Scientist: Which residue stands out at this site on the AP complex sigma subunit from flowering plants (Mesangiospermae)?

The target sequence is: MIRAVMVMNTQGKPRLAKFYDFQPPEKQQELIRSVYGGFLCSRAENVSNFVQADAIFGPDTLMVYKHYATLYFVFVFDSSENELAMLDLIQVFVETLDKCFKNVCELDIVFNFSKMHTILDEIIFGGQVLETISAEVMKAVDEITKLEKASNAVTLVPKSVSGWQSR

The starting minibinder, 83 residues long, is: GAPDWSEAERERIIEERRRILETDGYDASPERRARIYAALLLYIRDPESLSPEDRELLLDGGTELNAAMARARGLEGYFVFHQ

Predicted structure:
Amino acid sequence: MIRAVMVMNTQGKPRLAKFYDFQPPEKQQELIRSVYGGFLCSRAENVSNFVQADAIFGPDTLMVYKHYATLYFVFVFDSSENELAMLDLIQVFVETLDKCFKNVCELDIVFNFSKMHTILDEIIFGGQVLETISAEVMKAVDEITKLEKASNAVTLVPKSVSGWQSR
Amino acid sequence: GAPDWSEAERERIIEERRRILETDGYDASPERRARIYAALLLYIRDPESLSPEDRELLLDGGTELNAAMARARGLEGYFVFHQ
């Protein structure tokens, strides 16, 4: 299963992170800091994008990352997932973001919290891969967006947290 | 850059963020809130005019607003609540 998804800048500041099991906020910060400090901050551009993550996430845990513009995209997963398939899945996520935001940047991710999680939930749900084709992800996201606009007169609820009440 | 929103969508997003900025649970001075709101307007309408200082303010403020929304929706432990 996929254990976590992280997006952080070159200084190690997270812009998006999702854990597919509960992590207390202090543990979340520890995990994010360990990923950046242990693997990303000193890593050369030509080094492999596949990393053993056992020391941070426990046994049989791997991570892959991709550097795109000013951002690191990180998927953390267990041995049930294929490493090359996970790298391809990062590419699906990046391509989908680039279609939505036209040269995606840090502000696009931070400011569009609900859209980020809608996109991510169409790719990965409950740690399981749902969709591997960017065009199909975009189609699903566009359909959710249409449904949000149709219900707009009643509530303004972010779709990335479906089922949650508006205030 | 920002998504290609219609003017109606931009107005709706700006108003949603303004309401969150005025929430009692968001701990910031009125001056800081006003600066975040001004930077938000630039990001939506003219992002190339955004100063480095206002860009950083919007990144930090946006992260805190996202954390406040996640807490209100009971998503602590699954989403990041830091900065």

Colleague: The target's Phe111, an aromatic residue on a helix, which meets the starting binder's Arg17, Leu40 and Tyr43. Every structure and binding outcome we discuss is a computed prediction, not a measurement.

Scientist: In the first round, does M69I improve predicted recognition of the target?

Colleague: No, predicted recognition is about the same, so the starting design remains the current lead. Met69, in the binder's third helix, rests against target Phe113. The shorter, branched isoleucine only grazes that ring, which suggests that close packing here is not essential.

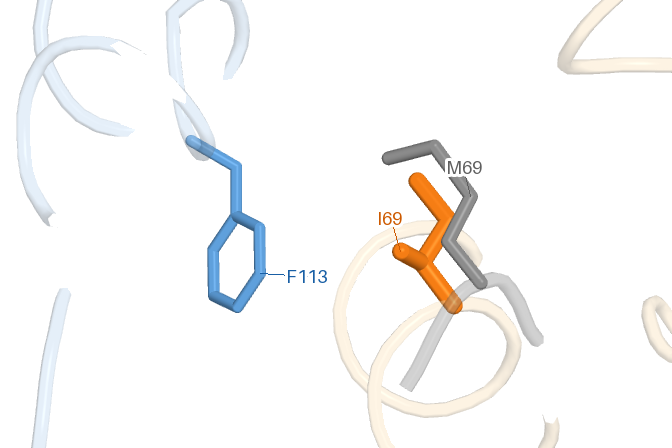
The M69I swap beside target Phe113, with the old side chain in gray, the new one in orange and target residues in blue. These views use one predicted model apiece and draw its polar contacts as dashes; the discussion ignores those that don't recur across predictions.

Scientist: I wonder whether N66Q makes this a weaker binder.

Colleague: It is predicted to be about equivalent, and Asn66 stays. At this third-helix position, either amide hydrogen bonds to the backbone of target Val110 and lies against target Phe113. The binder's Gly1 backbone also gains a hydrogen bond to target Asp108, with no evident benefit.

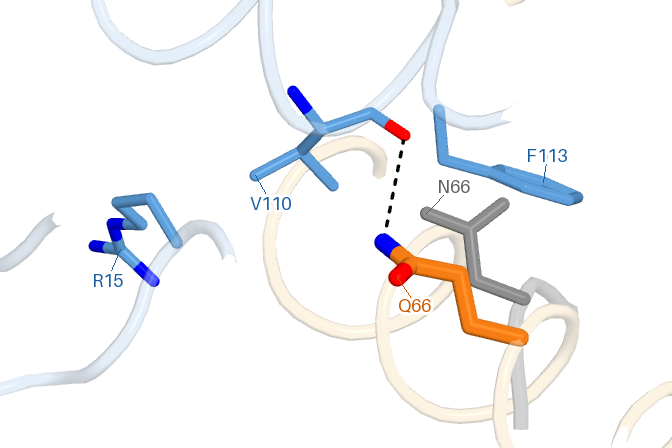
The N66Q swap with target Arg15, Val110 and Phe113.

Scientist: How does E9F stack up against the current lead?

Colleague: Ahead on predicted binding, so it is carried forward. Glu9, in the binder's first helix, forms a salt bridge with target Lys149, whereas phenylalanine lies against target Asn112, and the pose shifts. Binder Asp60 gains salt bridges to target Lys13 and Arg15, and binder Thr63 meets that arginine too. Meanwhile, binder Pro3 leaves target Phe101, and binder Arg17 loses its packing and backbone hydrogen bond with target Phe111. The benefit may owe more to the new seating than to the ring itself.

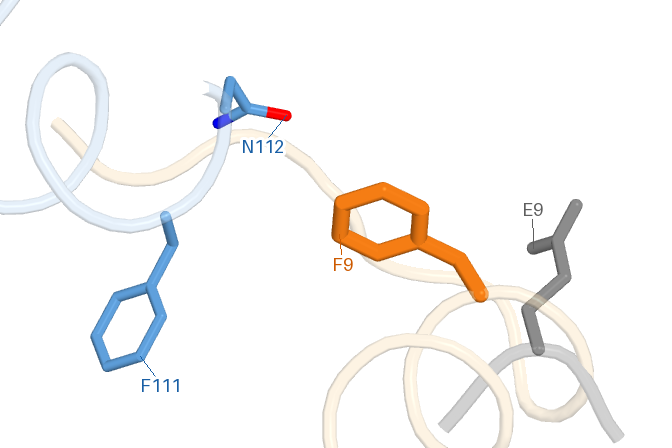
The E9F swap with target Phe111 and Asn112, the old binder laid onto the new pose.

Scientist: Assess whether F81L damages binding.

Colleague: It does; predicted binding suffers, and Phe81 stays. This ring in the binder's C-terminal tail touches target Gln29. Leucine is also hydrophobic but lacks the broad, flat face, which may matter here. The variant cannot be placed reliably, so its contacts are unknown.

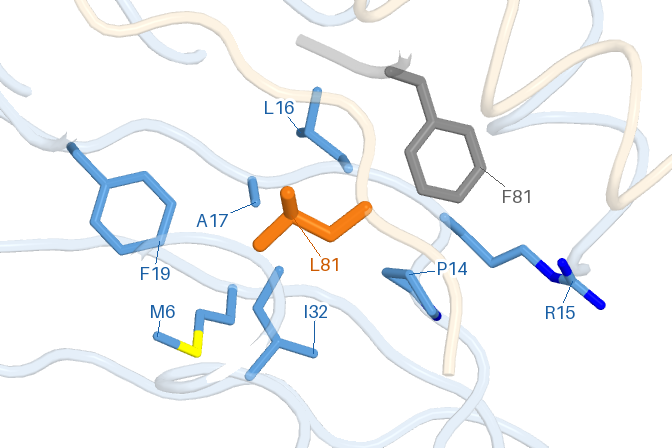
The F81L variant laid onto the earlier pose, with target residues including Pro14, Ala17, Phe19 and Ile32.

Scientist: Do L59V, D60Y and Y78A together improve recognition?

Colleague: No, predicted recognition worsens greatly, with no dependable pose, and none is kept. In the current lead's third helix, Leu59 nestles against target Glu106, Leu107 and Val110, while Asp60 pairs with target Lys13 and Arg15. The tail's Tyr78 sits among target Leu16, Lys18, Phe113, His117, Leu120 and Asp121, hydrogen bonding to Asp121 and the His117 backbone. The swaps shorten a hydrophobic side chain, erase a charge and remove a ring all at once, so the blame cannot be divided.

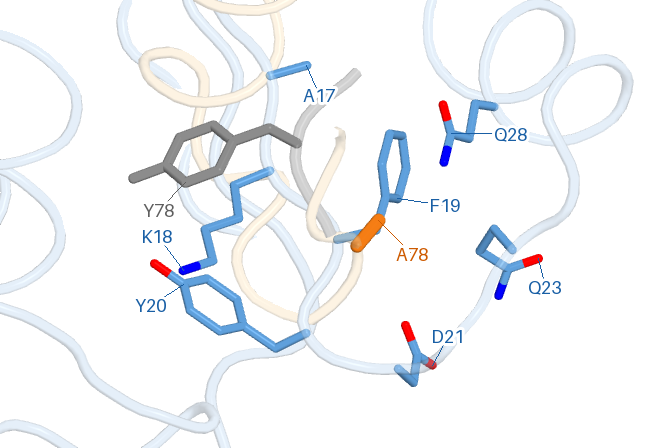
The Y78A swap laid onto the earlier pose, with target residues including Lys18, Phe19, Tyr20 and Asp21.

Scientist: Can you tell me whether Y43F weakens the binder?

Colleague: It is predicted to be stronger, in fact, and becomes the current lead. Tyr43, in the binder's second helix, touches target Leu107 and Phe111. Phenylalanine keeps the Leu107 contact, and binder Arg17 returns to Phe111. The tyrosine's original hydrogen bond to target Asp108 is already absent before this swap, so shedding the hydroxyl plausibly suits these hydrophobic neighbors.

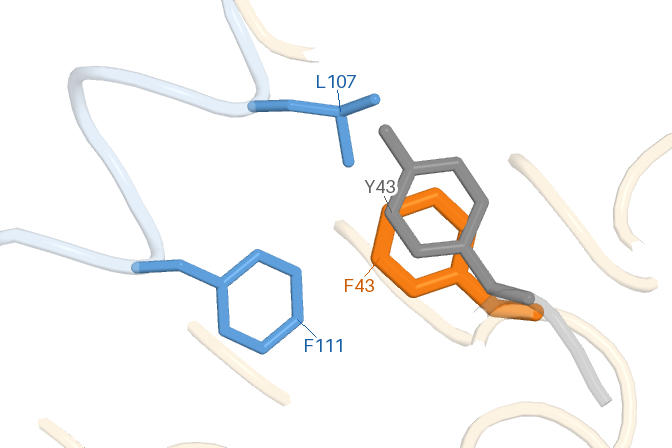
The Y43F swap with target Leu107 and Phe111.

Scientist: How does a variant with L58F, L59I and D60E compare with the current lead?

Colleague: Far behind in predicted binding, so all three are dropped. In the lead's third helix, Leu58 contacts target Phe111, Leu59 contacts target Arg15, Glu106, Leu107 and Val110, and Asp60 holds its salt bridges. The variant has no trustworthy placement. Since hydrophobicity and charge are preserved, shape or reach probably matters somewhere in this stretch, though no single swap is isolated.

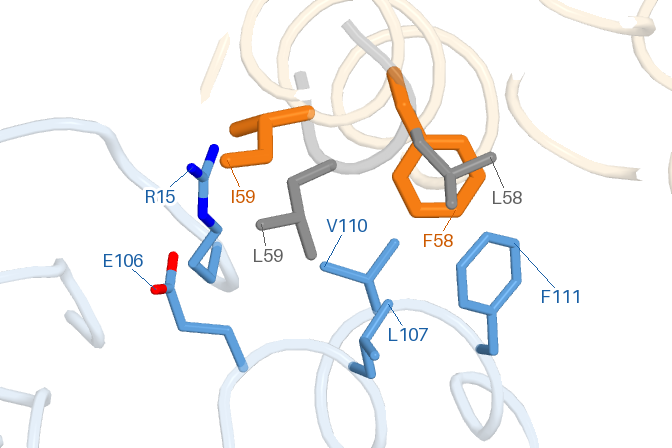
The L59I and L58F swaps laid onto the earlier pose, with target Arg15, Glu106, Leu107, Val110 and Phe111.

Scientist: Assess whether L40F harms binding.

Colleague: It does; modelled binding declines, and Leu40 stays. Both residues reach target Phe111 from the binder's second helix, so the contacts don't explain the loss. The bulkier ring may simply fit less comfortably.

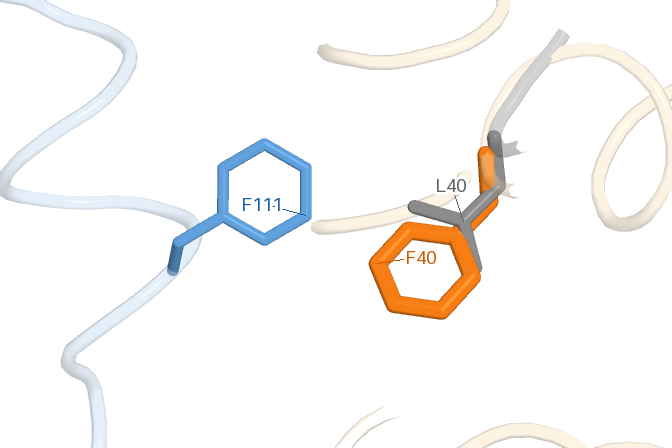
The L40F swap beside target Phe111.

Scientist: Does R55M give better recognition?

Colleague: No, computed recognition is much worse, so Arg55 remains. This third-helix arginine only brushes target Leu107. Methionine makes fuller contact there, but binder Leu59 loses touch with target Arg15. Those small changes hardly account for so large a drop; the arginine's charge may help indirectly.

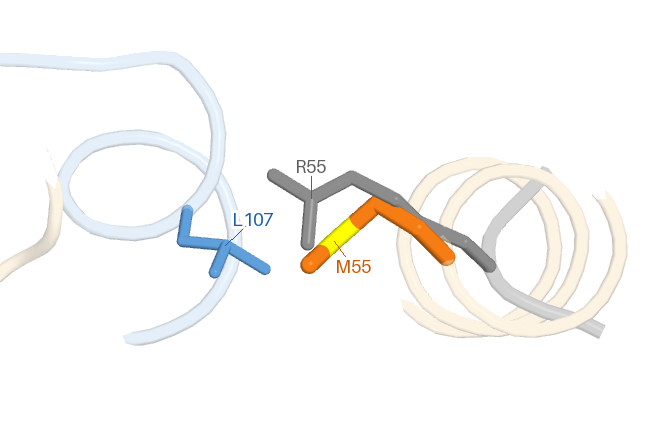
The R55M swap beside target Leu107.

Scientist: I wonder whether E22T, L58M and E76P together make a weaker binder.

Colleague: A stronger one, by prediction, and all three enter the current lead. Binder position 22, in the first helix, has no lasting target contact either way. Met58 lies against target Phe111 as leucine does, and the tail's Pro76, like the glutamate, only skims target Lys18.

Nearby, binder Tyr78 trades its hydrogen bonds to target Asp121 and the His117 backbone for one to the His117 side chain, and binder Phe79 gains contact with target Phe19. Proline may stiffen the tail, and flexible methionine may mold to the ring, but neither can be credited alone.

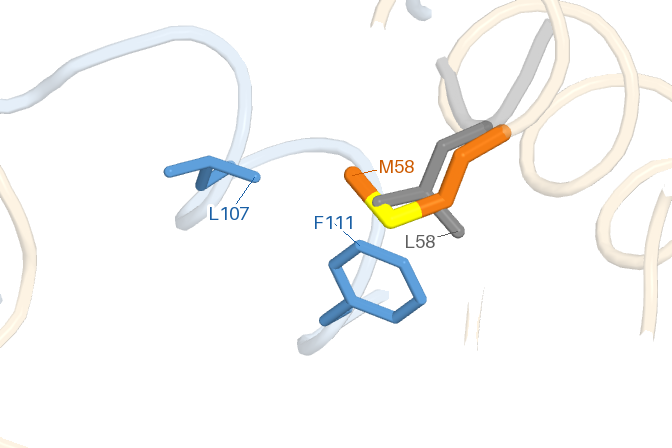
The L58M swap with target Leu107 and Phe111.

Scientist: Where does L75D stand against the current lead?

Colleague: Behind it on predicted binding, so Leu75 is retained. This leucine, in the loop after the binder's third helix, leans on target His117. Aspartate instead forms a salt bridge with target Lys18 but sits near the like charge of target Asp121, and binder Phe79 loses target Phe19. Repulsion and lost packing probably outweigh the new pairing.

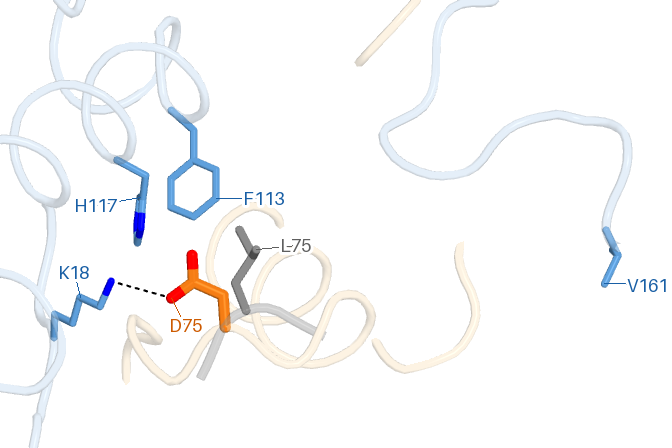
The L75D swap with target Lys18, Phe113, His117 and Val161.

Scientist: Judge whether Y78W damages binding.

Colleague: It does; predicted binding suffers badly, and the swap is discarded. Tryptophan keeps the tyrosine's contacts with target Leu16, Lys18, Phe113 and His117 and adds Leu120, but loses the hydrogen bond to His117. The pose shifts: binder Trp5 and Arg17 come off target Phe111, and Arg17 loses its hydrogen bond to the target Val110 backbone. Accommodating the larger ring seems to cost contacts elsewhere.

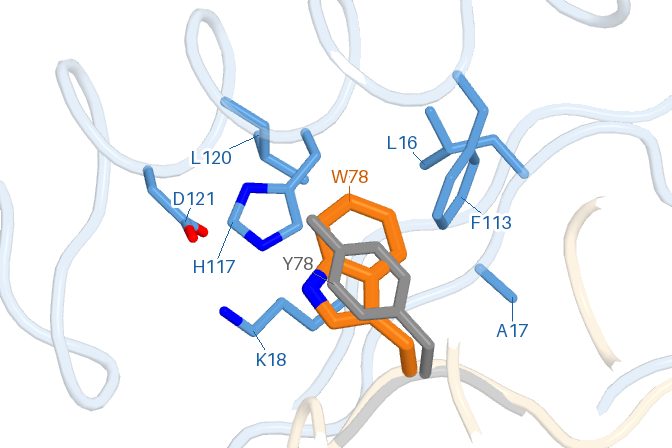
The Y78W swap with target residues including Leu16, Lys18, Phe113, His117 and Leu120.

Scientist: Does Y78R improve recognition?

Colleague: No, predicted recognition falls sharply, and Tyr78 stays. No reliable pose emerges, but arginine would replace the ring with a positive charge near target Lys18. Taken with tryptophan and the earlier variant containing alanine, this suggests the site suits a ring of tyrosine's size with a hydrogen-bonding tip.

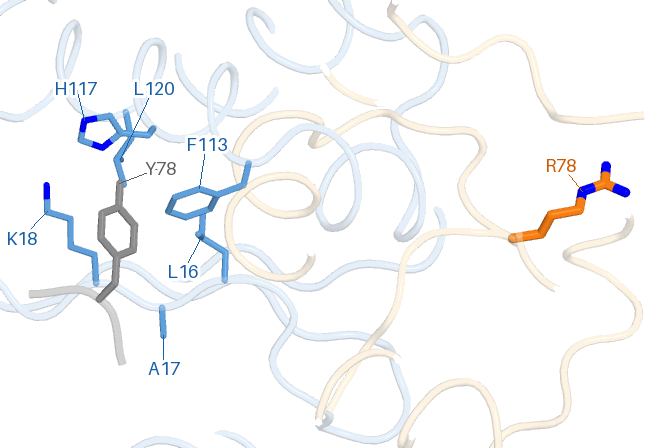
The Y78R variant laid onto the earlier pose, with target residues including Leu16, Lys18, Phe113 and His117.

Scientist: Might D60V make this a weaker binder?

Colleague: Yes, it is predicted to be far weaker, with no convincing pose, so Asp60 stays. Valine cannot form the salt bridges to target Lys13 and Arg15. The variants carrying tyrosine or glutamate here also fare poorly, which fits a preference for a short acidic side chain, although both include other swaps.

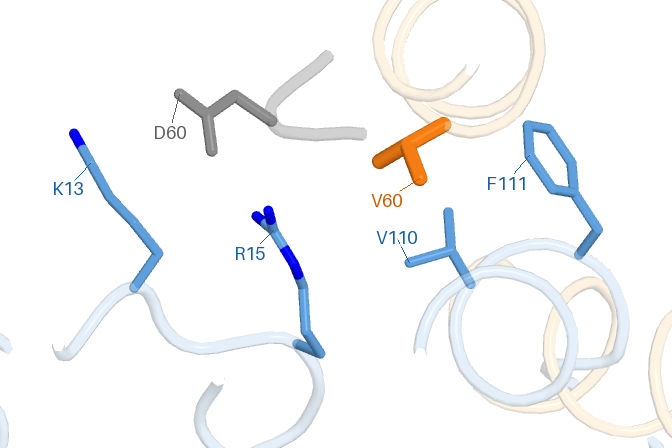
The D60V variant laid onto the earlier pose, with target Lys13, Arg15, Val110 and Phe111.

Scientist: How does I13L with A72R stack up?

Colleague: Far behind the current lead in modelled binding, and neither is kept. Ile13, in the binder's first helix, presses on target Phe111, while Ala72, in the third, has no consistent target contact. The variant's placement is too uncertain to read. Altered branching could spoil the fit, or arginine could crowd the binder's own fold; this round cannot separate them.

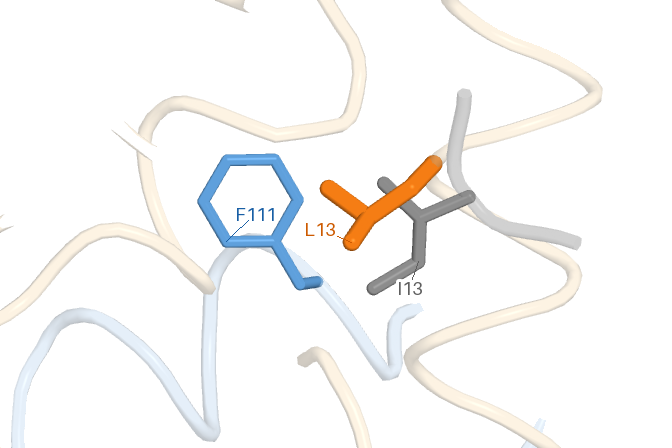
The I13L swap laid onto the earlier pose, beside target Phe111.

Scientist: Assess whether T23S with R73N damages binding.

Colleague: It doesn't; predicted binding improves, and both are carried forward. In the loop after the binder's first helix, Thr23 has no stable target contact, whereas serine meets target Val161 and Trp164. In the third helix, Arg73 only grazes Val161, whereas asparagine lies against target Leu156 and hydrogen bonds to its backbone. Binder Met69 also reaches Leu156, although binder Phe79 loses target Phe19. Together, the smaller side chains may let the target's C-terminal loop settle against the binder.

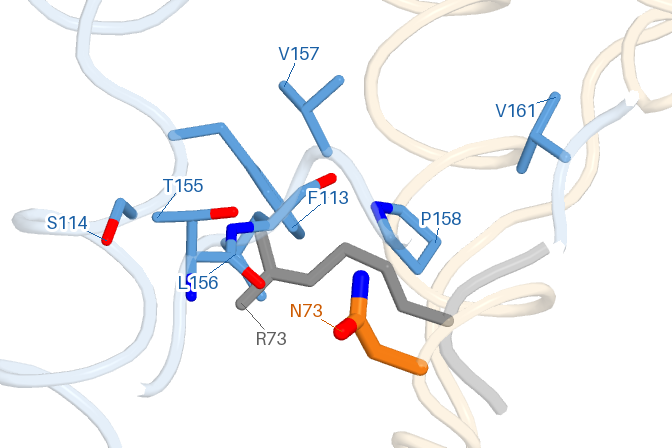
The R73N swap with target residues including Thr155, Leu156, Val157 and Val161.

Scientist: Which design is best overall?

Colleague: That one, which carries E9F, E22T, T23S, Y43F, L58M, R73N and E76P. It is predicted to bind far better than the starting design, with a confidently modelled interface.

Its sequence is: GAPDWSEAFRERIIEERRRILTSDGYDASPERRARIYAALLLFIRDPESLSPEDRELMLDGGTELNAAMARANGLPGYFVFHQ

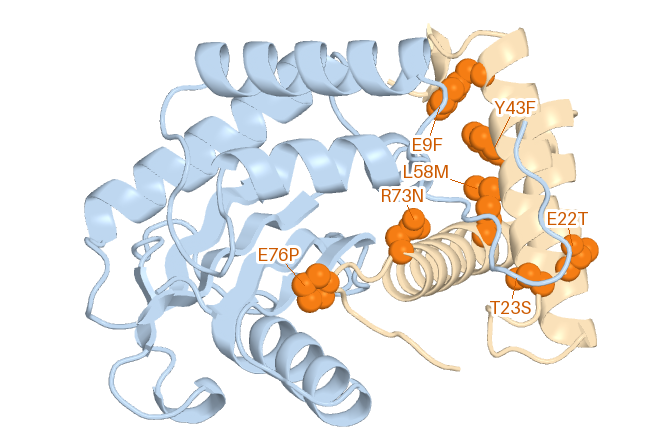
The whole final complex, with the target in pale blue, the binder in pale orange and side chains that differ from the start as orange spheres.

Scientist: So what does this target want from a binder?

Colleague: The predictions favor a fitted hydrophobic surface around target Leu107 and Phe111, supplied by binder Trp5, Ile13, Leu40, Phe43, Met58 and Leu59. Beside it, they favor aspartate at binder position 60, facing target Lys13 and Arg15, while either amide at 66 can hydrogen bond to the target Val110 backbone. In the binder's tail, they favor Leu75 and Tyr78 against target His117. Small polar residues at binder positions 23 and 73, supported only as a pair, engage the target's C-terminal loop.

They disfavor larger aromatic replacements at binder positions 40 and 78, arginine at 78, methionine in place of Arg55, leucine in place of Phe81, loss of the charge at 60, and an acid at 75 near target Asp121. Even conservative swaps around target Phe111 deserve caution when combined with others.